The target is a DUF1801 domain-containing protein from an unclassified *Virgibacillus*, and the site considered here poses a mixed chemical problem. Nonpolar and aromatic side chains (I14, Y30, M31, I33, V35) lie on helices among acidic ones (E15, E18, E27, D34, E38), and a loop carrying Y42, D43 and P44 borders them. A binder has to cover the greasy surface without leaving the carboxylates unanswered or setting its own negative charge against them. The binder is a nanobody, whose three CDR loops and part of whose framework face this site. Both chains are numbered sequentially from the first residue shown, not by an antibody scheme.

Target sequence: MYGQKTQETDNSVIEFIENGESIERREEAYMLIDVFSEVTGYDPKMWRTGIIGFGKYNYYFPSGHEGEAPLVGFSPRKAKIGLYIEVEDIQCGELLKQLGPYTVGKYCMYINKVEDIHLDTLKAVVKRSVANLQEKHPHGD

Starting nanobody, the first reference: QVQLQESGGGLVQPGGSLRLSCAASGTISSSNAMGWYRQAPGKERELVASIPSADITLYAESVEGRFTISRDNVKNTLYLQMNSLKPEDTAMYYCRDFWSKSWGQGTQVTVSS

Backbone model:
């Protein structure tokens, strides 16, 4: 999911949203900040990869180098919104069927609009994913 | 659905202050993601300030340092404190709930000598 250049930064989340987004995309970013901060208890942080991330955890590359990644995050891109939620190990198949329309990319799920998805389902998937990652990576605050 | 009612607008001299209120009623999935827009005559609505979460606020460059957005989650009321008002702040001000996509009816702010 993440490369060696993935890093949490001190860059302003609010400046990122306001400098690069249409009015509708800006509103969607604030809605996702609301959801992800509520479910995770973390404040949003900018990551080098253009992800607005919540929490973080450490992992090891096959080379042995250590990397870091957000527990969950999103990227409010012009055409689509990327949702960075780890789902492989949490058996979310039935929940994901209830989420609404999405496609799967190389590193994330994509949705067209926040209004197209079922928010209680998103919260449940995020909660399950974050809990699984924290159990696997107890040093990821 | 969410119903929004703005109040607190009026006529004020340049340099003056006003406090806008927006009472929200109905069911709000997460009451944190709201904002204030304004629309001057002949112009499009523009975001003035938003509060996407309890600890995060955002301001348009033209009002930063002069306006303060806040929320009382017990009363489900959004506020906009407007200080050092300028004639270019004259507009109809609208409350917006991002989740329900609801607008209020607006409250007029007029800044003139």
């Amino acid at each position: 999911m993440y490369g060696q250049k993935t890093q949490e930064t001190d860059n302003s989340v609010i400046e990122f949203i306001e400098n690069g987004e249409s009015i509708e995309r800006r509103e969607e970013a604030y809605m996702l900040i609301d959801v992800f901060s509520e479910v995770t208890g973390y404040d949003p942080k900018m990551w080098r990869t253009g992800i607005i991330g919540f929490g973080k955890y450490n992992y090891y590359f096959p080379s042995g180098h250590e990397g870091e990644a957000p527990l969950v995050g999103f990227s409010p891109r012009k055409a689509k919104i990327g949702l960075y939620i780890e789902v492989e190990d949490i058996q979310c198949g039935e929940l994901l069927k209830q989420l609404g329309p999405y496609t799967v990319g190389k590193y994330c799920m994509y949705i067209n609009k926040v209004e197209d998805i079922h928010l209680d389902t998103l919260k449940a998937v995020v909660k399950r994913s974050v809990a699984n990652l924290q159990e696997k990576h107890p040093h990821g605050d | 659905q969410v119903q929004l009612q703005e109040s607190g607008g009026g006529l004020v001299q340049p340099g003056g202050s006003l406090r806008l209120s927006c009472a929200a009623s109905g069911t709000i999935s997460s009451s944190n993601a709201m904002g204030w827009y304004r629309q001057a005559p002949g112009k499009e609505r523009e975001l003035v300030a938003s509060i996407p979460s309890a600890d995060i606020t955002l301001y348009a460059e033209s009002v930063e340092g002069r306006f303060t957005i806040s929320r009382d989650n017990v009363k489900n009321t959004l506020y906009l404190q407007m200080n050092s008002l300028k004639p270019e702040d004259t507009a109809m001000y609208y409350c917006r709930d991002f989740w329900s996509k609801s607008w209020g009816q607006g409250t007029q702010v007029t800044v003139s000598s």

Every structure and every ranking discussed below is computed, and none has been measured.

In the starting model, W99 of CDR3 lies against target residues M31, V35, V114 and L119 and hydrogen-bonds to D34, while R96 forms a salt bridge with E27. L58 of CDR2 and L47 of the framework cover Y30, and L58 also reaches I14.

The first mutant carries S29A in CDR1. S29 makes no steady contact with the target, so the mutation removes a small hydroxyl group at the margin of the interface. The mutant ranks level with the reference, which is retained. A29 makes no steady contact either, which probably explains why the change matters so little.

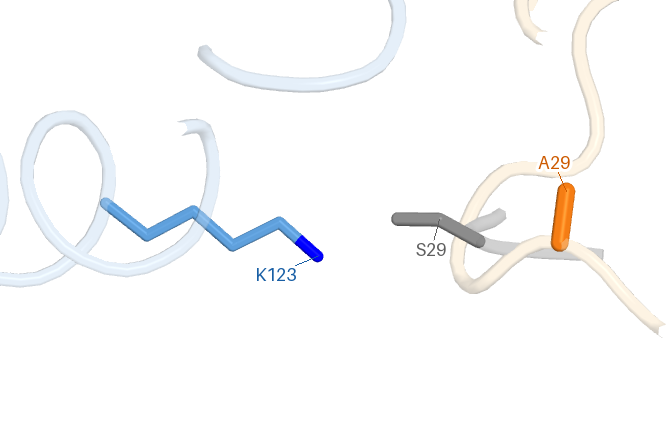
Close-up of S29A near target residue K123, with the old side chain in gray, the new one in orange and the target's residues in blue. Each close-up shows one of several predicted models, with close polar atoms joined by dashes; some don't hold up in repeat predictions, and the text doesn't count them.

The next mutation, L58E, falls within CDR2, where L58 rests on I14 and Y30 of the target. It exchanges a nonpolar side chain for an acidic one of moderate length. The mutant ranks far lower, and the reference stands. The prediction no longer settles on a reliable placement, so no new contacts can be read for E58. A likely reason is that a negative charge suits neither the nonpolar surface of I14 nor the nearby carboxylate of E18.

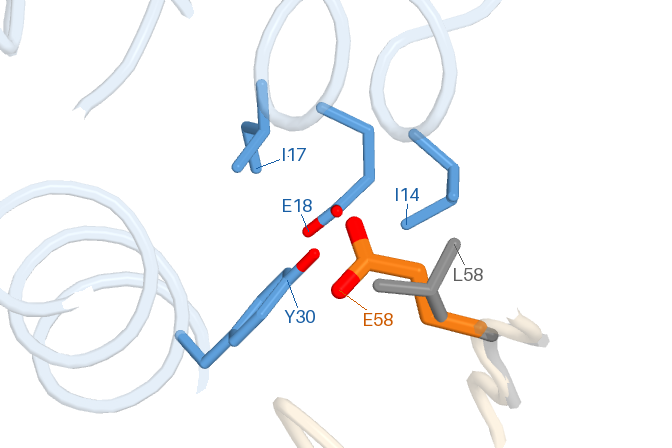
Close-up of L58E, laid onto the reference pose, with target residues I14, I17, E18 and Y30.

A54K+F98Y combines a CDR2 mutation with one in CDR3. A54 has no steady partner on the target, whereas F98 lies against E27, Y30 and M31. The first mutation introduces a long, positively charged side chain; the second adds a hydroxyl group to an aromatic ring. This mutant comes out ahead in the prediction and becomes the new reference. Y98 keeps all three neighbors of F98, and K54 still has no steady contact. The listed contacts therefore do not explain the gain, nor can it be assigned to either mutation.

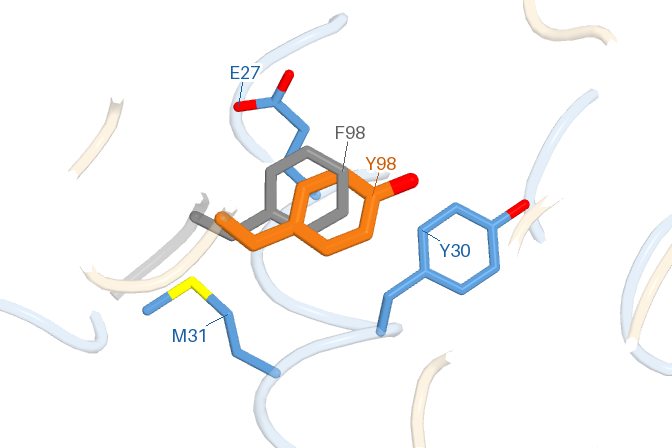
Close-up of F98Y with target residues E27, Y30 and M31.

I56H+W99H places a histidine in both CDR2 and CDR3. I56 sits against P44 of the target; W99 covers M31, V35, V114 and L119 and hydrogen-bonds to D34. The double mutant ranks far lower, so the reference is unchanged. Its placement is too uncertain for new contacts to be assigned. Histidine is smaller and more polar than tryptophan and probably fills the nonpolar surface around M31 and V35 less well, although the I56H mutation may contribute to the loss.

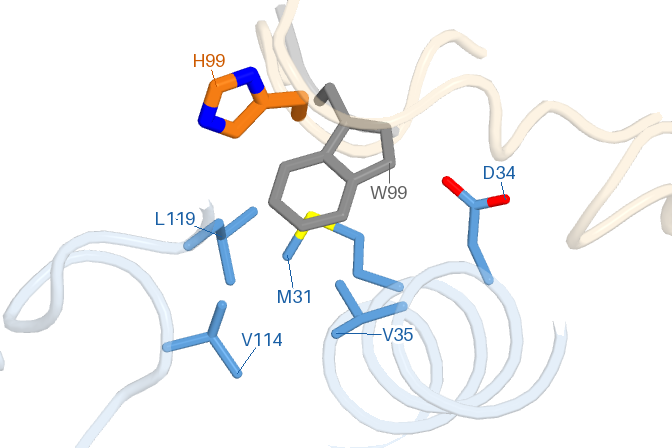
Close-up of W99H with target residues M31, D34, V35, V114 and L119.

S53N+W99I again alters CDR2 and CDR3. S53 makes only a marginal contact with S37, while W99 holds the same broad nonpolar contact and hydrogen bond to D34 as before. Here the replacement at position 99 is nonpolar but much smaller, and it cannot form a side-chain hydrogen bond. The mutant falls far behind in the prediction, and the reference carries on. Again no dependable pose emerges. The loss of tryptophan's size and hydrogen bond is a plausible cause, but this pair alone cannot separate it from S53N.

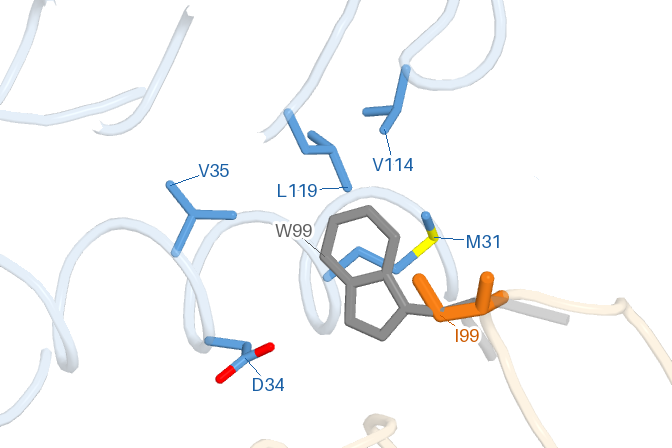
Close-up of W99I with target residues M31, D34, V35, V114 and L119.

N32K+S53N pairs a CDR1 mutation with the same CDR2 mutation, this time with W99 intact. N32 grazes D34 of the target, and S53 has its slight contact with S37. The mutant ranks far higher and replaces the reference. In its model, the backbones of K32 and neighboring A33 both hydrogen-bond to D34, and N53 hydrogen-bonds to S37; P52 loses its contact with Y30. Lysine's positive charge probably suits the surroundings of acidic D34, but the two mutations arrive together and their shares remain unknown.

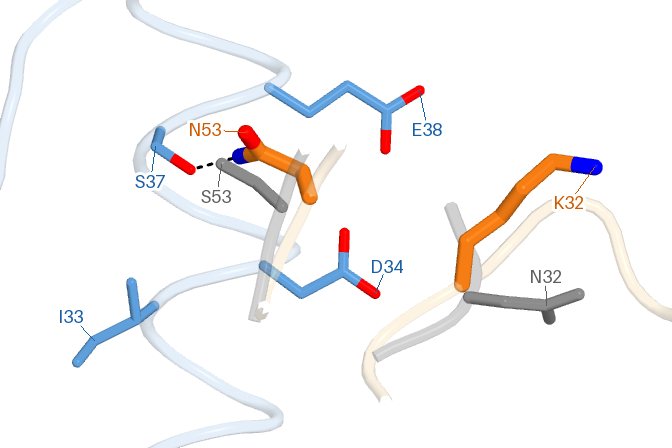
Close-up of N32K and S53N with target residues I33, D34, S37 and E38.

In S50I+Y98N, S50 of CDR2 starts against Y30 of the target, and Y98 of CDR3 against E27, Y30 and M31. One mutation enlarges a small polar residue into a nonpolar one; the other replaces an aromatic ring with a short amide. The outcome is a much lower rank, and the reference is kept. I50 still touches Y30, but N98 reaches only E27, and the backbone hydrogen bonds from K32 and A33 to D34 disappear. The missing ring contacts with Y30 and M31 probably contribute, though S50I cannot be excluded as a cause.

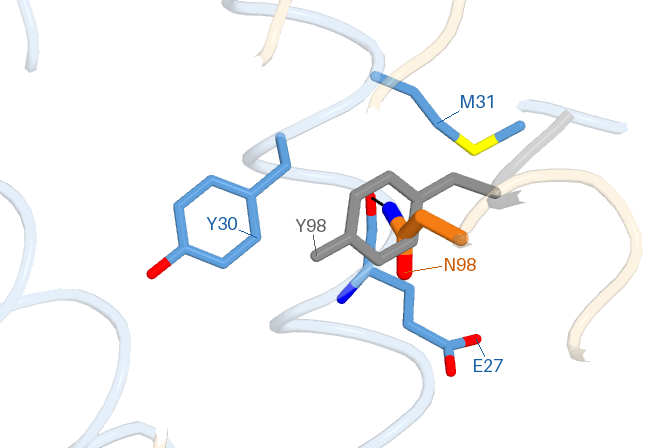
Close-up of Y98N with target residues E27, Y30 and M31.

A33Y+L58R introduces two larger side chains. A33 of CDR1 lies against D34 and hydrogen-bonds to it through its backbone, while L58 of CDR2 covers I14 and Y30. The mutant ranks lower, and the reference is not replaced. The new contacts are nevertheless numerous: Y33 touches Y30, M31 and D34 and hydrogen-bonds to E27, and R58 forms salt bridges with E18 and E27. But the whole pose shifts, and L47 loses its contacts with I14, E18 and Y30. The added polar contacts apparently do not repay this lost packing.

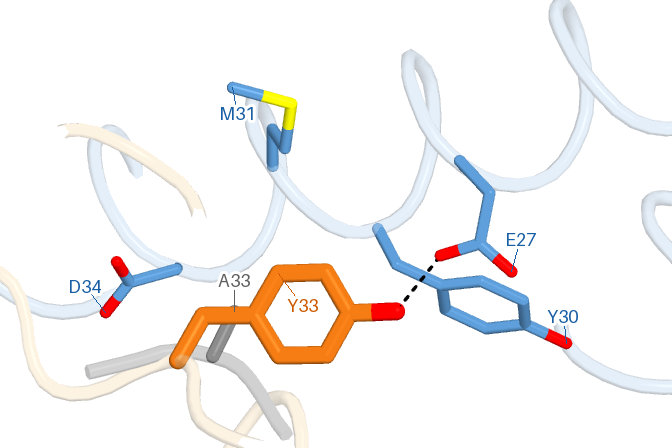
Close-up of A33Y with target residues E27, Y30, M31 and D34.

P52F is a single mutation in CDR2. P52 rests on I33 and D34 of the target, and phenylalanine offers a larger, aromatic surface at the same position. The mutant comes out ahead in the prediction and becomes the reference. F52 retains both neighbors and adds Y30. Nearby, N53 exchanges its hydrogen bond to S37 for hydrogen bonds to D34 from both backbone and side chain, and also touches E38; A33 loses its backbone hydrogen bond to D34. The wider nonpolar contact of the ring is the likely benefit.

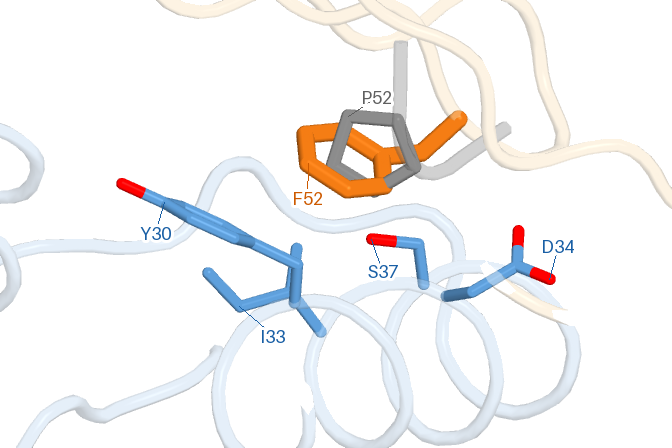
Close-up of P52F with target residues Y30, I33, D34 and S37.

L58D+K101M alters CDR2 and CDR3 together. In the current reference, L58 contacts V13, I14 and P44 of the target, while K101 has only a marginal contact with M31. The mutant ranks far lower, leaving the reference in place. No trustworthy arrangement of the complex is predicted. Aspartate puts a negative charge where leucine met nonpolar side chains, a probable source of trouble, though the loss of the lysine's positive charge may also count.

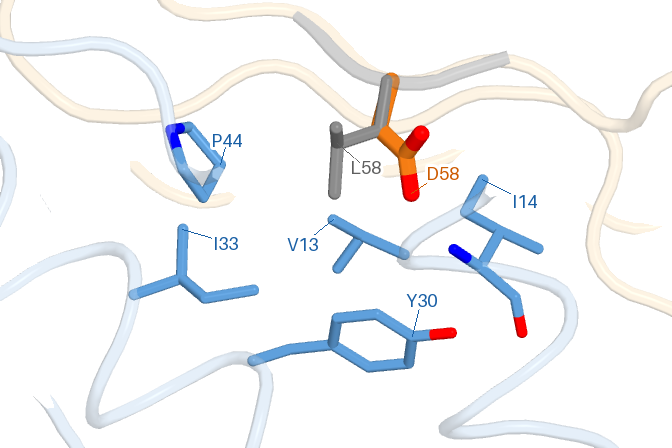
Close-up of L58D, laid onto the reference pose, with target residues V13, I14, Y30, I33 and P44.

A33Y+L58Y puts tyrosines in CDR1 and CDR2. A33 touches D34, and L58 sits among V13, I14 and P44. The result is again a far lower rank, and the reference remains. With no reliable pose, the contacts cannot show which tyrosine is at fault. Tyrosine's bulk may be hard to accommodate at one or both positions.

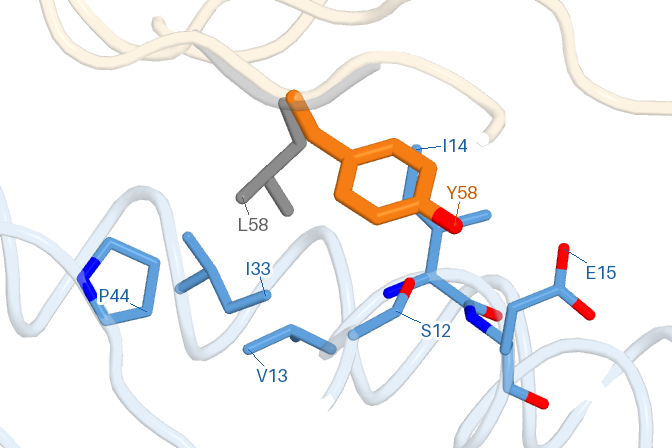
Close-up of L58Y, laid onto the reference pose, with target residues S12, V13, I14, E15, I33 and P44.

N53K+Y98A trades a CDR2 amide for a positive charge and a CDR3 ring for a methyl group. N53 hydrogen-bonds to D34 through both backbone and side chain and touches E38; Y98 lies against E27 and Y30. The mutant lands far behind the reference, which is retained. K53 keeps the backbone hydrogen bond and stays close to D34 and E38, whereas A98 has little more than a glancing contact with M31. The lost aromatic surface is a likely contributor, but the pair does not isolate it.

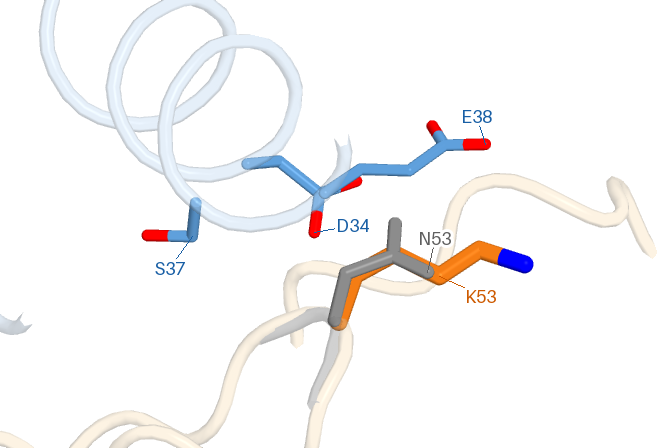
Close-up of N53K with target residues D34, S37 and E38.

F52I+L58I tests branched nonpolar side chains at two CDR2 positions. F52 covers Y30, I33 and D34; L58 covers V13, I14 and P44. This mutant also ranks far lower, so neither mutation is carried forward. I52 touches the same three residues as F52, but I58 now meets I14 and Y30, the pose shifts, and L47 loses I14 and E18. Nonpolar character alone is evidently not enough for this pair; the change of side-chain shape may disturb the fit.

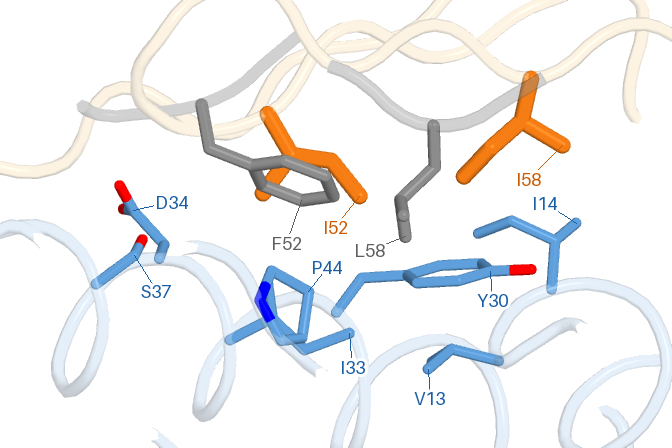
Close-up of F52I and L58I with target residues V13, I14, Y30, I33, D34, S37 and P44.

K32L+F52T removes a charge from CDR1 and a ring from CDR2. K32 makes a slight contact with D34, and F52 spans Y30, I33 and D34. The mutant ranks far below the reference, which is unchanged. L32 has no steady contact, T52 keeps only D34, and I56 loses P44. A new salt bridge from K101 to E115 does not rescue the ranking. Threonine's small size probably costs nonpolar contact, while the separate effect of K32L is unresolved.

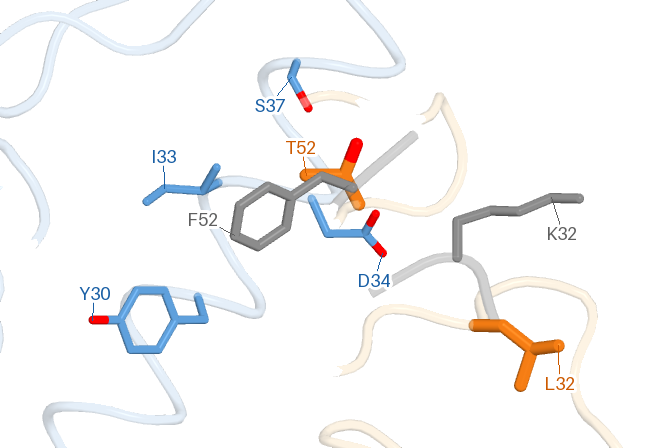
Close-up of K32L and F52T with target residues Y30, I33, D34 and S37.

F52Y+L58T keeps an aromatic ring at position 52 but gives it a hydroxyl group, and replaces L58 with a smaller, more polar residue. The original pair covers Y30, I33 and D34 from F52, and V13, I14 and P44 from L58. The mutant ranks far lower, and the reference holds. No credible pose is recovered. Weaker nonpolar contact from T58 is one plausible reason, but a harmful effect of Y52 cannot be ruled out.

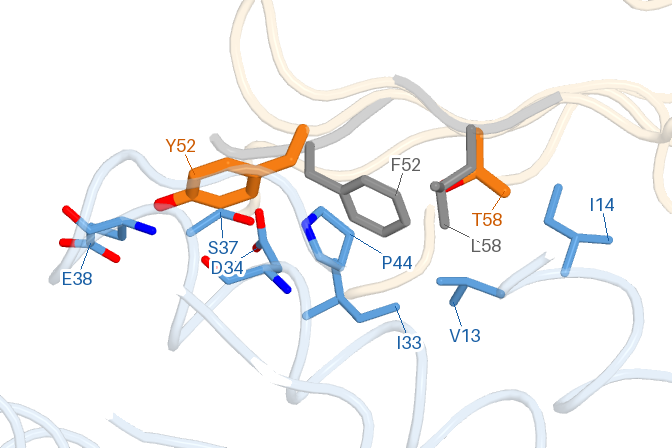
Close-up of F52Y and L58T, laid onto the reference pose, with target residues V13, I14, I33, D34, S37, E38 and P44.

The best design overall is therefore the P52F mutant, which also carries N32K, S53N, A54K and F98Y. It ranks far higher than the starting nanobody, and its modelled interface is confident.

Final nanobody: QVQLQESGGGLVQPGGSLRLSCAASGTISSSKAMGWYRQAPGKERELVASIFNKDITLYAESVEGRFTISRDNVKNTLYLQMNSLKPEDTAMYYCRDYWSKSWGQGTQVTVSS

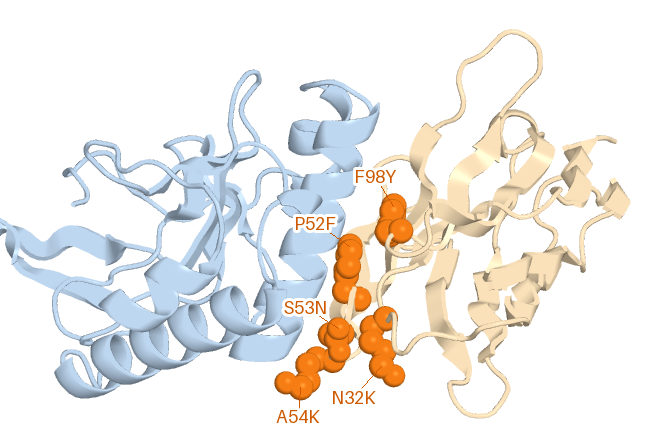
The whole final complex, with the target in pale blue, the binder in pale orange and the side chains that differ from the start as orange spheres.

What the predictions favor is a broad nonpolar and aromatic contact, edged with polar groups that answer the target's acids. Position 58 calls most consistently for leucine: acidic, basic, aromatic, branched and small polar replacements all rank lower, although only L58E is tested alone. Position 52 favors phenylalanine, which improves on proline by itself; isoleucine, threonine and tyrosine fare worse, each alongside a second mutation. At position 99, tryptophan spans M31, V35 and L119 and hydrogen-bonds to D34, and both mutants that lack it fall far behind. Position 98 seems to need an aromatic ring against E27 and Y30, since the asparagine and alanine mutants lose much of that contact, again in pairs.

Around D34 and E38, the predictions favor K32 and N53 as a pair, without showing how much each contributes. K54 hydrogen-bonds to the backbone of E38 in the final model, but its own effect is not isolated. R96 keeps its salt bridge with E27 throughout the successful line and is best preserved, though it is never mutated. The main things to avoid are negative charge at position 58, loss of large side chains at positions 98 and 99, and new polar contacts bought by displacing L47. One untested concern remains: E61 of the binder lies near E15 of the target, a pairing of like charges that a neutral or basic residue might relieve.